# Substitutions in a nanobody directed at a PAAR repeat-containing protein

The nanobody covered a surface of β-strands and adjoining loops on its target, a PAAR repeat-containing protein from Burkholderiaceae.

Target sequence: MSRKFILKGDTTDHGGVVLEGIANSSFDGRELAYLGAPVFCAACKSPGVIVSDGGERTMTVMGKIVALEHDLCQCLCTPQPKLIASQATGTITG

Starting nanobody: EVQLVESGGGLVQAGGSLRLFCAASGFTFEDVYDSWLRQAPGKRREWVALIYASGLIMYADSVKDRFTISRDNAKNTVSLQMNSLKPEDTAIYFCARRVPIYTGGIIRFPKYWGQGTQVTVSS

Predicted complex (target, then binder):
């Protein structure tokens, strides 16, 4: 099953916003997001980080693991918010 | 096992300063994410300050310009310098650390908590 890349500026299903991407990476003019990237969650008004939804990851860019749609924001919310991809063409299998 | 121990809490007069320390033990870590949170009586826990692995630092609006988070990797400690303290800063302060753990090709980011240290600001 292919999964869409998450980019800097993408949101969570609780209104969170991805604040950083991988420096010097680009897809459609925006940096790729990564596991561990900062996210500010509007719902619980706390900073969080992108964490894996539990699947194995093999794609890295400049030493960082690329974040994918449905990865989670680990913040103060329970359950953890899910990331929403803003684009549909950039995917990886897996 | 990873352990976090807070210290440096106490009673201080309004306008005063206090420095909290969080000592981490168990493993040598790179790319850790450190934060301070607090919980006042009758209120839910709120974040205070965060330092990301990238070096990005964020503060809650209520403490911005008064509190400073810092990290000393050589001593494996995180500190929170609190200046211009107000009675509304009274709370139990907790440190937290997120650590990437690699197990069998899977990366997880468990979060560890300390037990907290009391800060009381009298007017």

All structures, and all gains, losses and neutral effects described here, were computed rather than measured. Residues are numbered sequentially along each chain, not by an antibody scheme. Substitutions always refer to the binder, and each variant was compared with the baseline, the best design up to that point.

## M58F

M58 in CDR2 lay against target L19 and F40. The predicted effect of M58F was much stronger binding. Phenylalanine kept both contacts and also reached target P47, suggesting that a broad ring filled this hydrophobic patch better than a flexible chain. The variant became the baseline.

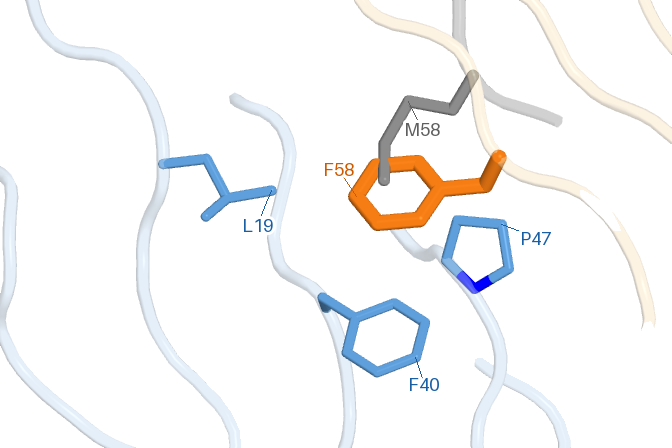
M58F is shown with the old side chain in gray, the new one in orange, and target L19, F40 and P47 in blue. In every panel, a dashed line is a polar contact in that particular model; a bond that most other predictions lack is treated as absent in the text.

## Y52V/F109Y

Y52 in CDR2 touched target P38 and P47 and hydrogen-bonded to the G48 backbone, while F109 in CDR3 covered target L35, G36 and V51. Predicted affinity following Y52V/F109Y turned out far lower. No reliable pose emerged, so contacts could not explain the loss.

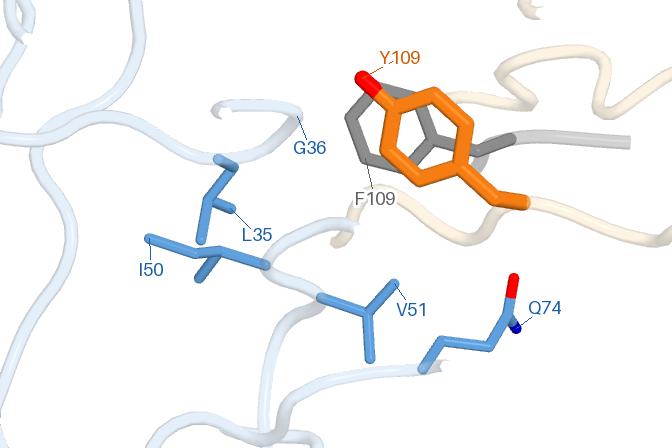
F109Y is shown with target L35, G36, I50, V51 and Q74.

## Y52V

Y52V alone replaced the tyrosine that met target P38, P47 and G48. Our calculations indicated that it strongly disfavored complex formation. Valine retained only P38, and binder F58 lost contact with target F40 and P47. A short aliphatic side chain apparently could not replace the ring and its hydrogen bond.

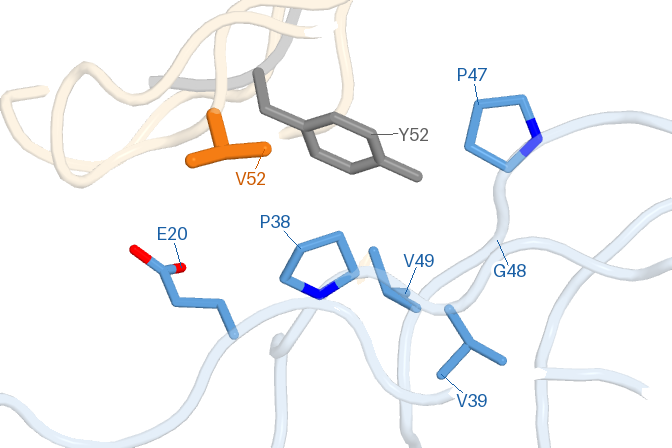
Y52V is shown with target P38, P47, G48 and V49.

## R98L/T103S

In CDR3, R98 hydrogen-bonded to target Q74, whereas T103 had no persistent contact. Following R98L/T103S, the modelled complex showed severely impaired binding. Leucine rested against target V49 and Q74 without the hydrogen bond, and S103 remained unengaged. Position 98 was the more plausible cause, but neither substitution was isolated.

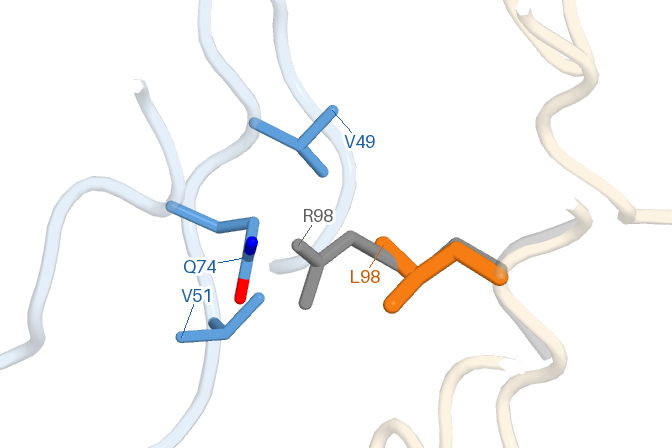
R98L is shown near target V49, V51 and Q74, with the old binder overlaid on the new pose.

## F58I

F58 spanned target L19, F40 and P47. Engineered into the baseline, F58I was predicted to loosen binding greatly. Isoleucine only grazed L19. Hydrophobicity alone seemed insufficient, since this branched side chain lacked the reach of either methionine or phenylalanine.

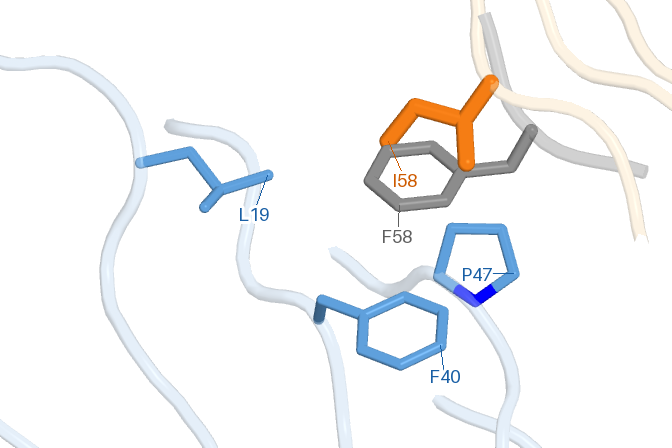
F58I is shown with target L19, F40 and P47.

## Y52Q/S54Y

Y52 engaged target P38, P47 and G48, and its CDR2 neighbor S54 hydrogen-bonded to target E20. The computed effect of Y52Q/S54Y was much weaker binding. The binder could not be placed with confidence, and the share of each substitution remained unresolved.

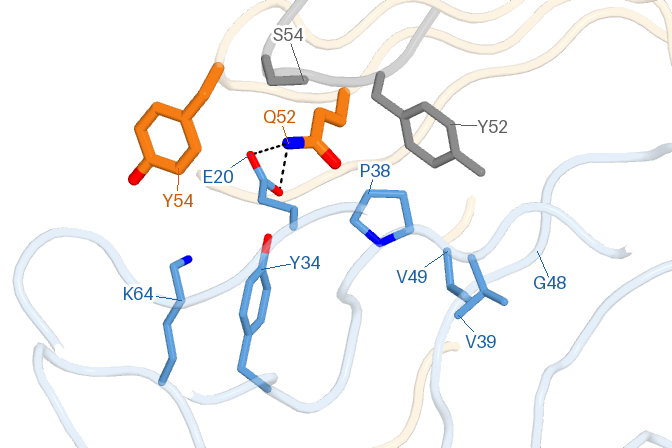
Y52Q/S54Y is shown with target E20, P38, G48 and V49.

## S54K

S54K put lysine in place of the serine bonded to target E20. Computed affinity turned out far lower, and the model gave no dependable pose. Although lysine could in principle pair with glutamate, the position may have had room only for a small hydrogen-bond donor.

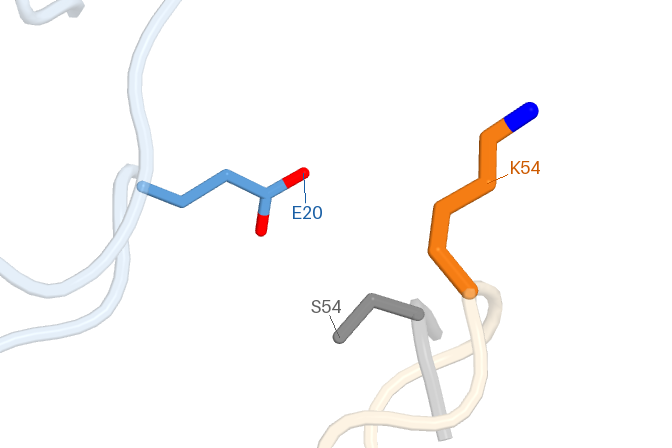
S54K is shown with target E20.

## Y52L

Y52L exchanged the ring at target P38, P47 and G48 for leucine. Our calculations indicated that this strongly disfavored complex formation. The pose shifted, leucine kept only P38, and binder F58 again lost target F40 and P47. Together with Y52V, this suggested that tyrosine both gripped the target and positioned the rest of CDR2.

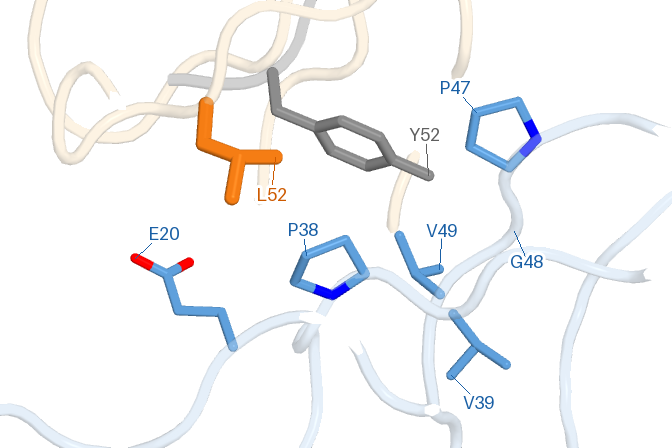
Y52L is shown with target P38, P47, G48 and V49.

## R98T

R98T shortened the side chain bonded to target Q74 and removed its charge. The modelled complex showed impaired binding. Threonine still touched and hydrogen-bonded to Q74, but binder I107 and F109 lost target L35 and G36, respectively. Arginine's length or charge may therefore have mattered beyond the hydrogen bond itself.

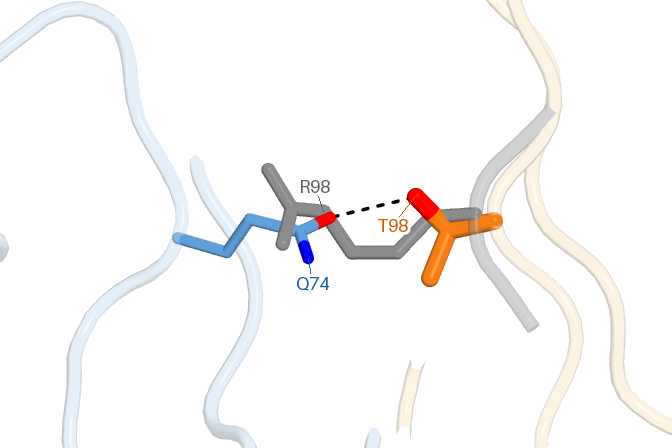
R98T is shown near target Q74, with the old binder overlaid on the new pose.

## V32D/L50Y

V32 in CDR1 brushed target G36 and V49, and L50 in CDR2 rested on target P47. Introduced into the baseline, V32D/L50Y was predicted to loosen binding greatly. Aspartate made no lasting contact, while tyrosine stayed on P47. Charge beside a nonpolar surface, added bulk at position 50, or both could have been responsible.

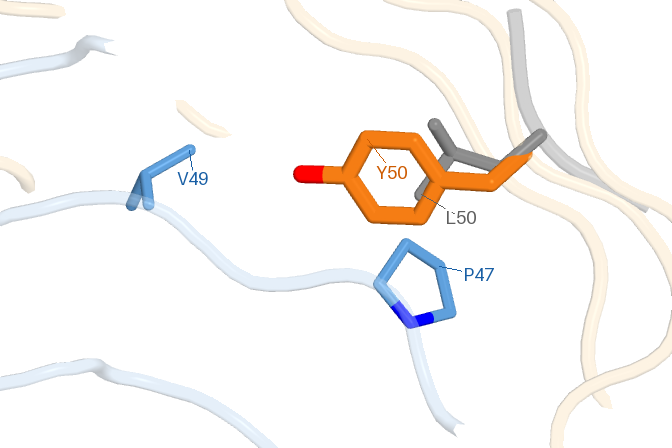
L50Y is shown with target P47 and V49.

## L50W

L50W enlarged the side chain resting on target P47. The predicted effect was weaker binding. Tryptophan reached target K45 and S46 as well as P47, but binder F58 lost its own contact with that proline. The larger ring may have gained surface at its neighbor's expense.

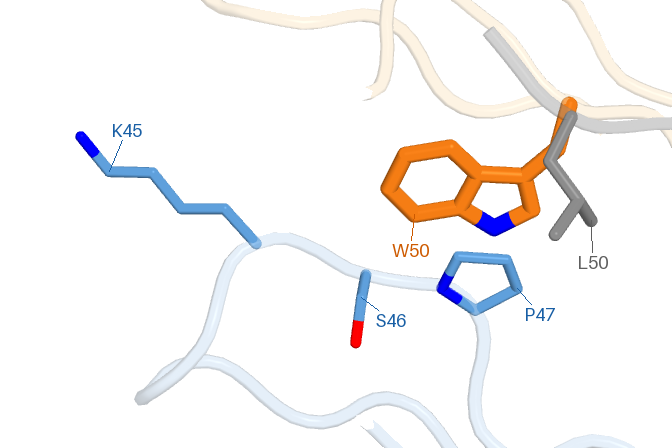
L50W is shown with target K45, S46 and P47.

## F109M

F109 covered target L35, G36 and V51. Predicted affinity following F109M was essentially unchanged. Methionine kept G36 and V51, and binder Y102 gained contact with target I65. A sizable nonpolar chain thus seemed able to stand in for the ring, although the baseline retained F109.

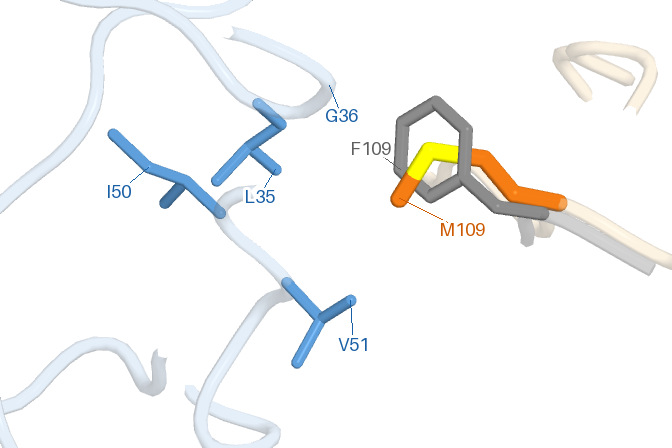
F109M is shown with target L35, G36, I50 and V51.

## P100M

P100 in CDR3 had no stable contact with the target. Our calculations indicated that P100M favored complex formation. Methionine reached target I65, and binder V32 settled against target G36 and V49. The added hydrophobic packing probably outweighed the loss of the hydrogen bond between binder R98 and target Q74. P100M joined M58F in the baseline.

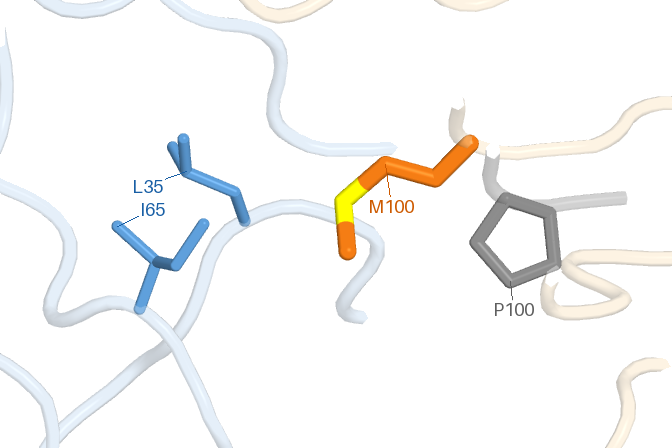
P100M is shown with target L35 and I65.

## Y102D/I107V

In this baseline's CDR3, Y102 hydrogen-bonded to the backbone of target R57, and I107 touched target L35, R57 and I65. Following Y102D/I107V, the modelled complex showed improved binding. Aspartate only skimmed I65, and valine kept L35 and R57. Binder G105 gained a backbone-to-backbone hydrogen bond with target R57, and binder I106 met target E56. The smaller side chains may have let the loop sit closer, though their separate effects were unknown. Both were carried forward.

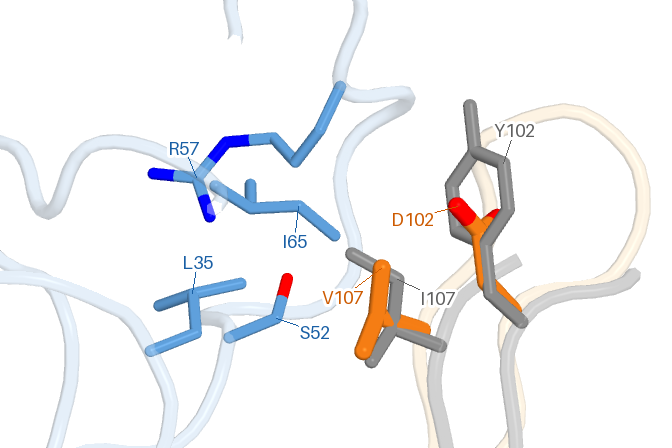
Y102D/I107V is shown with target L35, S52, R57 and I65.

## F109P

F109 again lay across target L35, G36 and V51. Engineered into the baseline, F109P was predicted to loosen binding sharply. Proline touched only V51, and the bond between binder G105 and target R57 disappeared. Unlike methionine, proline probably covered too little surface and also constrained the loop.

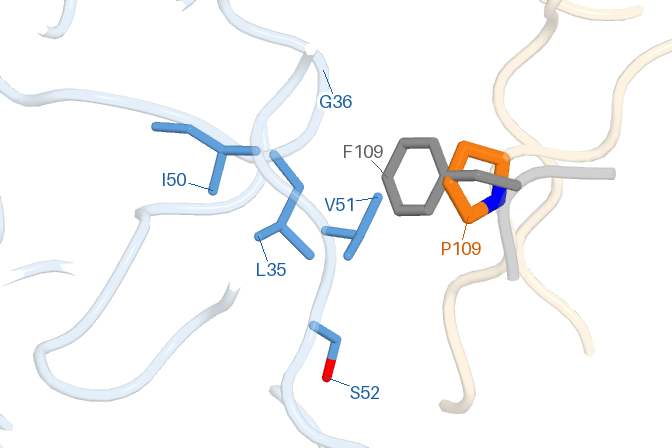
F109P is shown with target L35, G36 and V51.

## L56F

L56 in CDR2 contacted target L19 and P38. The modelled effect of L56F was weaker binding. Phenylalanine kept both partners, but binder Y52 lost its packing against target P47 and G48. As with L50W, extra bulk appeared to disturb a neighboring aromatic residue.

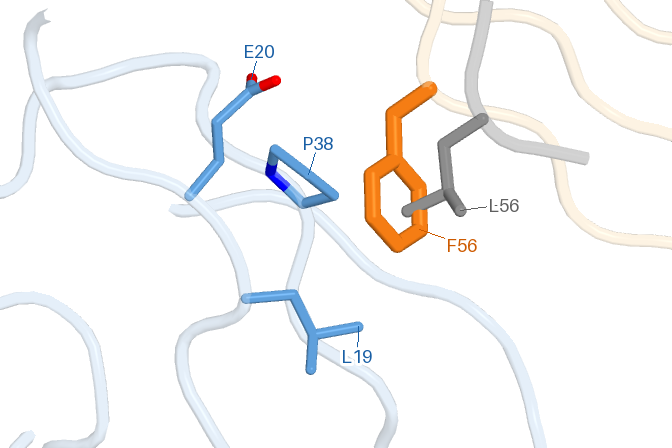
L56F is shown with target L19, E20 and P38.

## M58F/P100M/Y102D/I107V

The best design combined these substitutions. It had a confidently modelled interface and was predicted to bind far better than the starting nanobody.

Final sequence: EVQLVESGGGLVQAGGSLRLFCAASGFTFEDVYDSWLRQAPGKRREWVALIYASGLIFYADSVKDRFTISRDNAKNTVSLQMNSLKPEDTAIYFCARRVMIDTGGIVRFPKYWGQGTQVTVSS

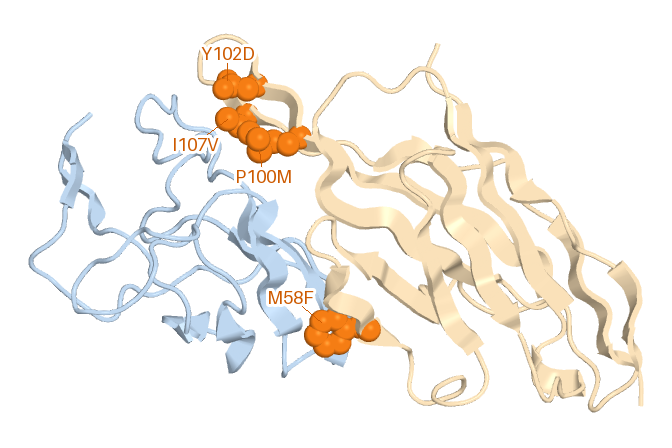
The whole final complex is shown with the target in pale blue, the binder in pale orange, and the side chains that differ from the start as orange spheres.

## What the predictions favored

The predictions favored aromatic residues in CDR2 against the target's strands: tyrosine at binder position 52, covering target P38 and P47 and bonding to the G48 backbone, and phenylalanine at 58, spanning target L19, F40 and P47. Around them, leucines at 50 and 56 and a small serine at 54, bonded to target E20, fared best.

In CDR3, they favored methionine at 100 against target L35 and I65, phenylalanine or methionine at 109 over target G36 and V51, and arginine at 98 beside target Q74. The compact binder pair D102/V107 was also preferred, accompanied by backbone pairing with target R57.

The predictions argued against aliphatic replacements at 52, isoleucine at 58, lysine at 54, shorter side chains at 98, proline at 109, and bulky rings at 50 or 56. Added size helped where it reached more hydrophobic surface, but appeared costly where it disturbed the packing of binder Y52 or F58.